A VHH Nanobody against the Very Short Patch Repair Endonuclease: Side-Chain Edits at the Interface

The target is the very short patch repair endonuclease, a bacterial enzyme that nicks DNA beside T:G mismatches. The sequence modelled may be one domain of it.

Target sequence: MADILTPEQRSYCMSRIQGKDTKPELTVRKIARALGFRYRLHAKSLPGTPDLVFSSRRKVIFVHGCFWHRHSCRYGQVEPKTRREFWLNKLQGNVARDRRNIRNLHRLDWRVLTIWECQTRNPIVLARRLKRFIDAD

The site joins two helical stretches. One supplies Lys30, Ile31, Ala34 and Leu35; the other runs from Pro123 to Asp135, with Ala136 and Asp137 in the loop beyond. Greasy patches thus lie beside the basic side chains of Arg128, Lys131 and Arg132, with acidic Asp135 and Asp137 at the edge.

The binder is a nanobody, numbered sequentially along the chain shown.

Starting design: QVQLVQSGGGLVQAGGSLRLSCAASVRIGSINIMGWYRQAPGKQRELVADILSESDTNYADSGKGRFTISRDNAKNTVYLQMNRLKPEDTAVYYCHAFTISEGFENAWGQGTQVTVSS

Computed backbone of the complex, before any changes:
């Protein structure tokens, strides 16, 4: 099951495996709504099924777990302890897919913001980041 | 509930300056983000500038280098200094406040007309 992780790492990773309606995603949705922005969720017709879609503004937001998407922060750089090659290949596959999805979205004239899990802890800073992206020309 | 009262708009010749003021009904230190939006006839409301702190400000490209947003905590007021005004700056300007406390709160000022004659 979590043969590559400590019990603490396994508990953290299990809470992040879902990929939909995660706590970071719910935080981003709550703050975007509170700022007065309208959006749709999980548009299947778009590359990567972005978590938030602002159709009238042609903008999308992905909310990524730091471990699963290999963010440069300390949580995204955790090394698997067992079955290292298997898990690193899986994580690298996610990164490659993320890059491909962003390229495809840009080709469709969408603007893309990635919000990392670690960036959702301070709601004021998160609100500032969202406003800058959504309000931008 | 935060209430915002605007002042300082009006008619000005191109190249001139105006300072917009927005007074809040609460201590502005308790307001997290304040800013200014504008809406010209037939256009969508757009950001002009916003401020989190003296070191964290943001400006739309249309006013960058000409507009300065600032706060005065003692007067509970946020300002937008607009210099070198152009006819395309003509719009209704709205003050905005966003507060994170027990919940989330948006407040909008009543709007003030800025008209820049050529």
């Amino acid at each position: 099951m979590a043969d590559i992780l400590t019990p603490e790492q396994r508990s953290y990773c299990m809470s992040r495996i879902q990929g939909k309606d995660t706590k970071p995603e719910l935080t981003v949705r709550k703050i975007a709504r509170a700022l007065g922005f309208r959006y749709r969720l999980h548009a299947k017709s778009l590359p990567g099924t972005p978590d938030l879609v602002f159709s009238s503004r042609r903008k999308v937001i992905f909310v990524h777990g730091c471990f699963w998407h290999r963010h440069s922060c300390r949580y995204g750089q955790v090394e698997p302890k067992t079955r290292r090659e298997f898990w690193l290949n899986k994580l690298q596959g996610n990164v490659a897919r993320d890059r491909r999805n962003i390229r495809n979205l840009h080709r469709l004239d969408w603007r893309v913001l990635t919000i990392w899990e670690c960036q959702t802890r301070n709601p004021i800073v998160l609100a500032r980041r969202l406003k800058r992206f959504i309000d931008a020309d | 509930q935060v209430q915002l009262v605007q002042s300082g708009g009006g008619l000005v010749q191109a190249g001139g300056s105006l300072r917009l003021s927005c007074a809040a009904s609460v201590r502005i230190g308790s307001i997290n983000i304040m800013g200014w939006y504008r809406q010209a006839p037939g256009k969508q409301r757009e950001l002009v500038a916003d401020i989190l702190s003296e070191s964290d400000t943001n400006y739309a490209d249309s006013g960058k280098g000409r507009f300065t947003i600032s706060r005065d905590n003692a007067k509970n007021t946020v300002y937008l200094q607009m210099n070198r005004l152009k006819p395309e700056d003509t719009a209704v300007y709205y003050c905005h406040a966003f507060t994170i406390s027990e919940g989330f709160e948006n407040a909008w000022g009543q709007g003030t007309q800025v008209t820049v004659s050529s």

In its modelled pose, CDR1 and CDR2 cover the second helix, while CDR3 reaches the first. Structures and outcomes alike are computed, not measured: each change in binding is read from how a structure prediction model scores that variant's interface. Every candidate is compared with the working design, the best so far.

1. The first candidate combines p.Thr57Asn in CDR2 with p.Asn106Arg in CDR3. Of the two, the working design is the better predicted binder, and it stays. There, the backbone of Thr57 hydrogen-bonds to target Arg132, and the Asn106 side chain bonds to the backbone of target Ala34. The model finds no reliable pose for the variant, so its contacts are unknown. Arginine's bulk and charge may suit the place of a small amide poorly, but the two edits cannot be separated.

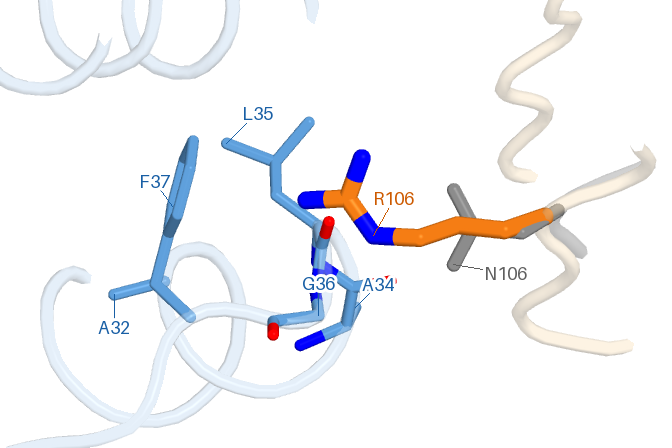
The p.Asn106Arg edit near target Ala34 and Leu35, modelled on the earlier design's pose, with the old side chain in gray, the new one in orange and target residues in blue. In every panel, a dashed line is a polar contact in that particular model; the discussion ignores those that don't recur across predictions.

2. The next candidate joins p.Thr57Arg + p.Phe98Tyr + p.Asn106His. For this trio, the model expects binding to fall sharply, and the working design is kept. Phe98, in CDR3, packs against target Ala34, Leu35 and Ala127; Thr57 and Asn106 make the hydrogen bonds already described. No trustworthy placement emerges for the variant. Arginine at 57 would bring positive charge towards target Arg132, a plausible source of repulsion, though the blame cannot be assigned to one edit.

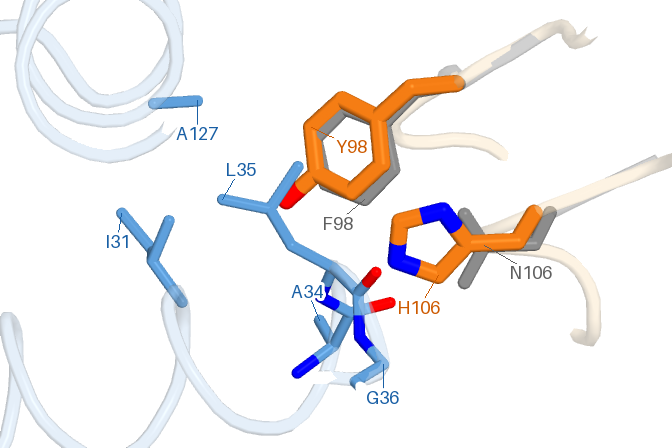
The p.Phe98Tyr and p.Asn106His edits near target Ala34, Leu35 and Ala127, modelled on the earlier design's pose.

3. A single edit, p.Ile33Val, shortens a CDR1 side chain. With it, the predicted affinity falls, and the edit is not carried forward. Ile33 packs against target Ala127 and the side chains of Arg128 and Lys131. The variant's pose is uncertain, but valine is one carbon smaller, which probably leaves this contact less well filled.

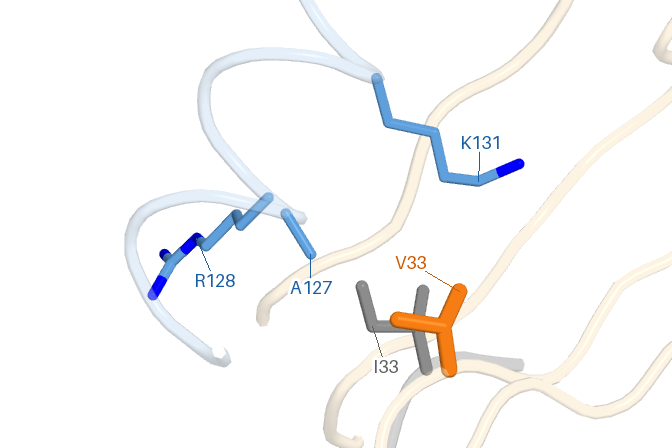
The p.Ile33Val edit near target Ala127, Arg128 and Lys131.

4. Also in CDR1, p.Asn32His is tried alone. Of the two, the variant is the better predicted binder, and it becomes the working design. Asparagine packs against target Ile124, and so does histidine. The larger ring may cover more of the isoleucine, but the listed contact is the same and does not itself explain the gain.

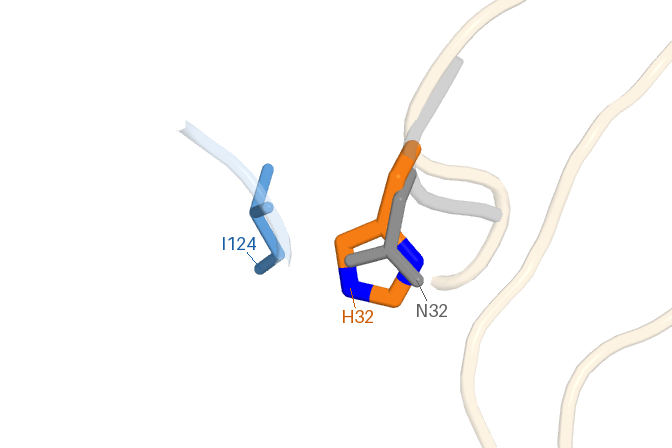
The p.Asn32His edit near target Ile124.

5. Two neighbours in CDR2 are shortened together, p.Thr57Ser + p.Asn58Ser. For this pair, the model expects binding to drop by a wide margin, so His32 is kept without them. In the working design, the backbone of Thr57 bonds to target Arg132 and Asn58 packs on the same arginine. The variant has no dependable pose. Serine at 58 is smaller than asparagine and probably offers Arg132 less to pack against, but the pair was tested only as a unit.

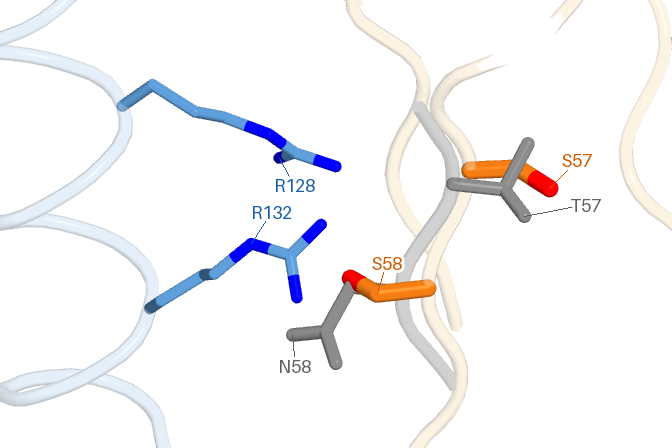
The p.Thr57Ser and p.Asn58Ser edits near target Arg128 and Arg132, modelled on the earlier design's pose.

6. Position 33 is revisited with p.Ile33Asp. With this edit, the predicted affinity falls heavily, and isoleucine stays. An acid might seem welcome beside target Arg128 and Lys131, yet Ile33 serves by packing on them and on Ala127. The likely reason for the loss is that a small, charged side chain cannot replace that greasy contact; the model offers no firm pose to show what it does instead.

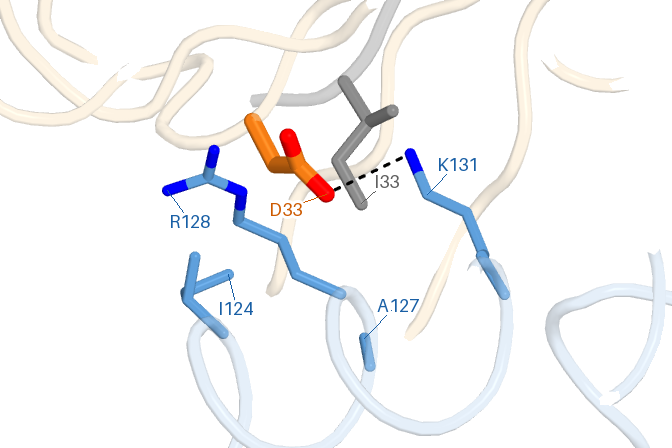
The p.Ile33Asp edit near target Ile124, Ala127, Arg128 and Lys131.

7. Three edits arrive together: p.His32Met + p.Asp50Glu + p.Asn58Glu. Of the two, the working design is by far the better predicted binder, and it is retained. Its Asp50, in CDR2, forms salt bridges with target Arg128 and Lys131, although it also lies near the like charge of Asp135. Glutamate keeps the negative charge but is longer. With the variant's pose unresolved, the contacts cannot say which edit does the harm.

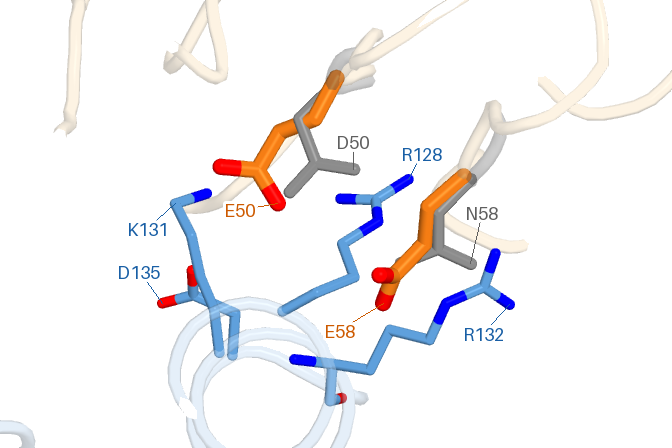
The p.Asp50Glu and p.Asn58Glu edits near target Arg128, Lys131, Arg132 and Asp135, modelled on the earlier design's pose.

8. Here p.Asp50Pro stands alone. For this edit, the model expects binding to fall steeply, and aspartate remains. Proline has no charge, so the salt bridges to target Arg128 and Lys131 cannot form, which is the probable cause. How the variant would otherwise sit is unclear.

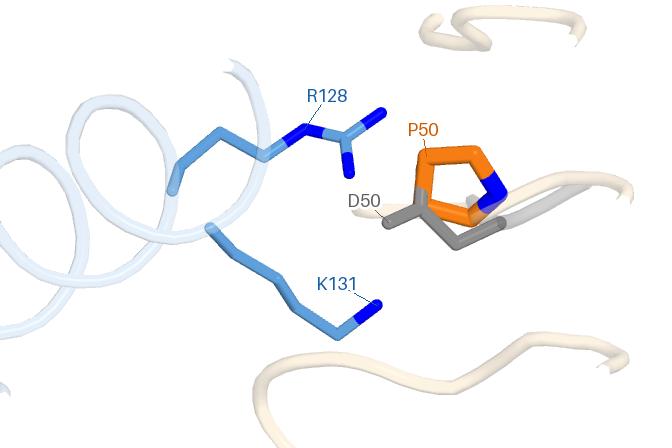
The p.Asp50Pro edit near target Arg128 and Lys131, modelled on the earlier design's pose.

9. The next candidate carries p.Ile31Val + p.His32Ser in CDR1 and p.Ile51Leu in CDR2. With these edits, the predicted affinity rises, and all three enter the working design. Their direct contacts are slight: Val31 and Ser32 graze target Ile124, and Leu51 touches Arg128 as lightly as isoleucine did. Elsewhere, Ile33 gains packing on Ile124 while framework Tyr37 loses packing on Asp135. This mixed exchange does not clearly explain the gain, nor can it be credited to one edit.

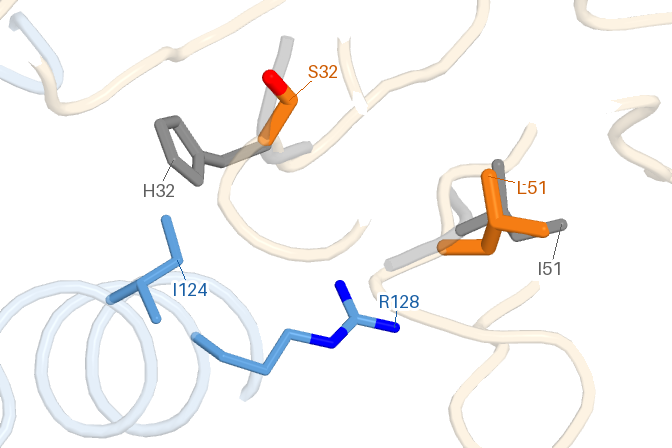
The p.His32Ser and p.Ile51Leu edits near target Ile124 and Arg128.

10. Another trio follows, p.Ser30Ala + p.Leu51Phe + p.Thr57Ser. Of the two, the working design is the better predicted binder, and it is unchanged. Residue 30 has no steady target contact before or after, Phe51 still only brushes Arg128, and Ser57 keeps the backbone hydrogen bond to Arg132. The recorded loss is indirect: Ile33 no longer packs on Lys131. That may contribute, but its cause among the three edits is unknown.

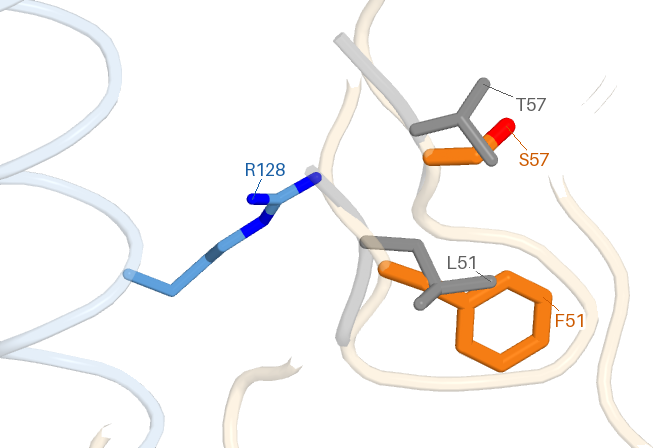
The p.Leu51Phe and p.Thr57Ser edits near target Arg128.

11. This candidate combines p.Ser30Asp, p.Leu52Ile in CDR2 and p.Phe104Val in CDR3. For the combination, the model expects binding to fall greatly, and none of it is kept. Leu52 packs on target Ile124 and Arg128, while Phe104 lies against Lys30, Ile31 and Ala34. Valine lacks the aromatic ring and probably covers less of that first helix. The variant's own pose is unsettled, and the other edits may share the blame.

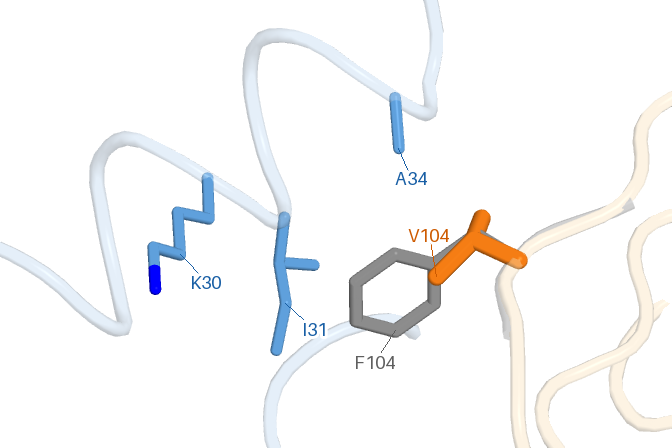
The p.Phe104Val edit near target Lys30, Ile31 and Ala34.

12. In this pair, p.Asn58Gln lengthens a CDR2 side chain and p.Ile100Val trims one in CDR3. With both, the predicted affinity rises, and they join the working design. Gln58 still packs on target Arg132 and adds a side-chain hydrogen bond to the backbone of Lys131; its extra length plausibly permits this. Val100 retains the packing on Pro123 and Ile124. The backbones of Ser32 and Leu52 also gain hydrogen bonds to Arg128, while Asp50 loses its salt bridge there. The edits' separate shares are unknown.

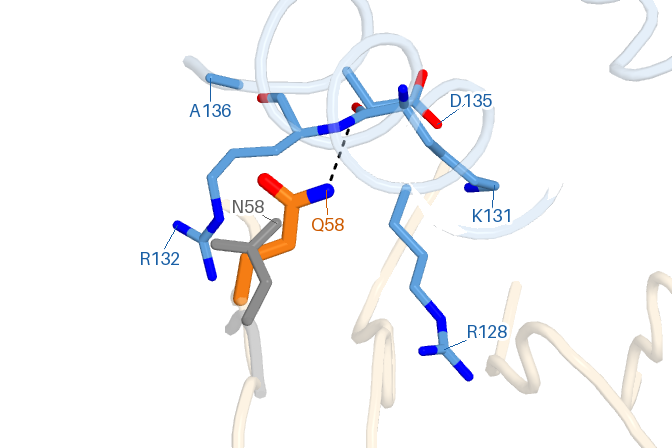
The p.Asn58Gln edit near target Arg128, Lys131, Arg132 and Asp135.

13. Three edits are joined in p.Ser32Leu + p.Ser53Gly + p.Gln58Arg. Of the two, the working design is much the better predicted binder, and it stays. The binder shifts on the target. Leu32 gains packing on Ile31, Pro123 and Ile124, and Arg58 forms a salt bridge with Asp135, but Ile33 leaves Ala127, Arg128 and Lys131 for Ala34 and Leu35. New contacts evidently do not make up for the displaced arrangement, though no single edit can be held responsible.

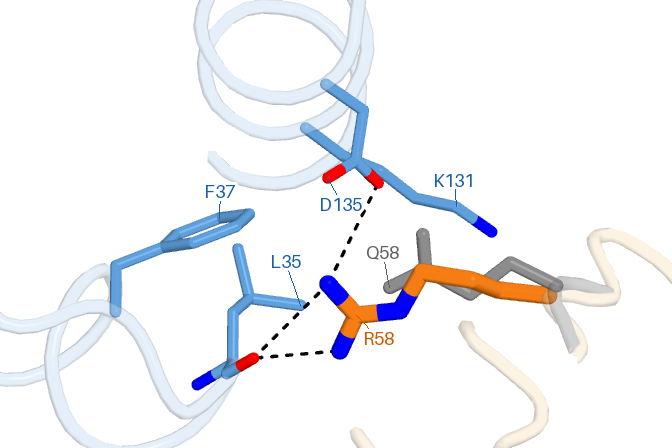
The p.Gln58Arg edit near target Leu35, Lys131 and Asp135, with the old binder laid onto the new pose.

14. At the centre of CDR2, p.Leu52Gln is tested alone. For this edit, the model expects binding to fall markedly, and leucine is kept. Leu52 packs on target Lys131 and Arg132, and its backbone bonds to Arg128. Gln52 packs on Arg128 instead, and the backbone bond disappears, as does Gln58's bond to Lys131. Tyr37 gains a bond to Asp135, evidently too little to compensate. A polar side chain probably suits this packing role less well.

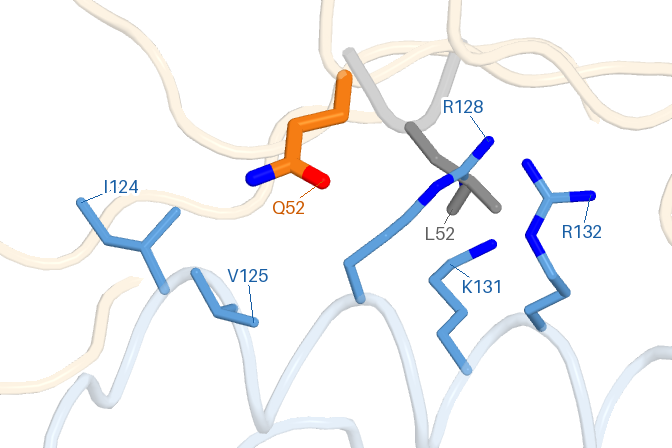
The p.Leu52Gln edit near target Ile124, Arg128, Lys131 and Arg132.

15. In CDR3, p.Phe98Ser is also a lone edit. With it, the predicted affinity falls far, and phenylalanine remains. Phe98 packs on target Ala34, Leu35 and Ala127; Ser98 only grazes Leu35. The pose moves, and the backbone bonds from Ser32 and Leu52 to Arg128 are lost. Removing a large aromatic group from this greasy patch is the likely cause.

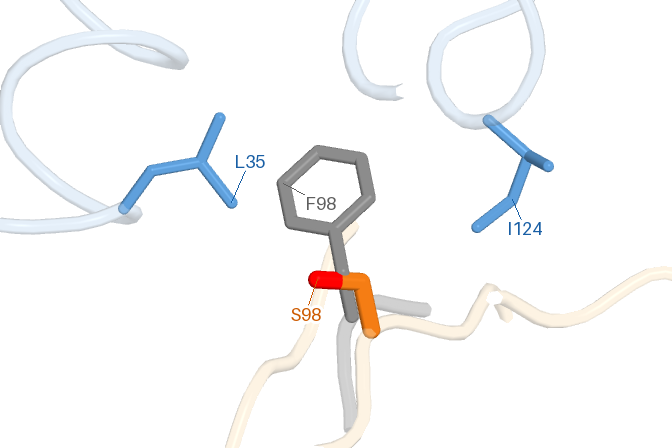
The p.Phe98Ser edit near target Leu35 and Ile124, with the old binder laid onto the new pose.

16. The candidate p.Leu52Asn + p.Ser53Gly + p.Phe98Trp alters both regions at once. Of the two, the working design is again far the better predicted binder, and it stands. Asparagine would replace Leu52's greasy side chain with a short polar one, a probable handicap given candidate 14. Tryptophan stays aromatic but is larger than phenylalanine. Without a credible pose, its own effect cannot be judged.

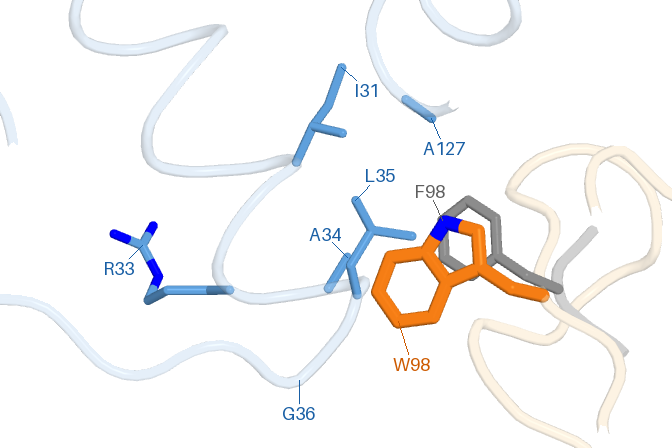
The p.Phe98Trp edit near target Ala34, Leu35 and Ala127, modelled on the earlier design's pose.

The best design overall is therefore the one completed by candidate 12. It differs from the start by p.Ile31Val, p.Asn32Ser, p.Ile51Leu, p.Asn58Gln and p.Ile100Val, and is predicted to bind far better.

Final design: QVQLVQSGGGLVQAGGSLRLSCAASVRIGSVSIMGWYRQAPGKQRELVADLLSESDTQYADSGKGRFTISRDNAKNTVYLQMNRLKPEDTAVYYCHAFTVSEGFENAWGQGTQVTVSS

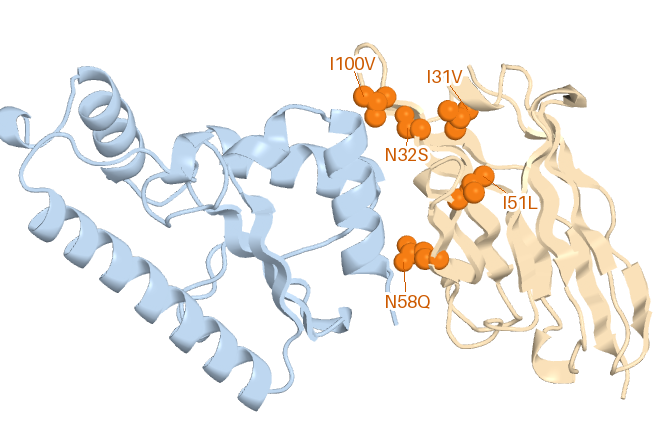
The whole final complex, with the target in pale blue, the binder in pale orange and the side chains that differ from the start as orange spheres.

What this target wants from a binder, as far as the predictions show, is greasy packing set among well-placed polar contacts. The clearest evidence comes from lone edits. Position 33 favors isoleucine over valine or aspartate, against Ala127, Arg128 and Lys131. Position 52 favors leucine over glutamine, and position 98 favors phenylalanine over serine, against Ala34, Leu35 and Ala127. Position 50 favors aspartate over proline, keeping an acid near Lys131.

Other lessons are less certain because edits came together. Glutamine at 58 accompanies a gain and reaches the Lys131 backbone, whereas serine, glutamate and arginine there appear only in weaker combinations. Threonine at 57, phenylalanine at 104 and asparagine at 106 are best left alone, since every combination altering them is predicted to lose. Position 32 tolerates histidine or serine, and position 100 accepts valine. The predictions advise against trading buried greasy side chains for polar ones, and against assuming that an added charge or a new contact will repay a disturbed pose.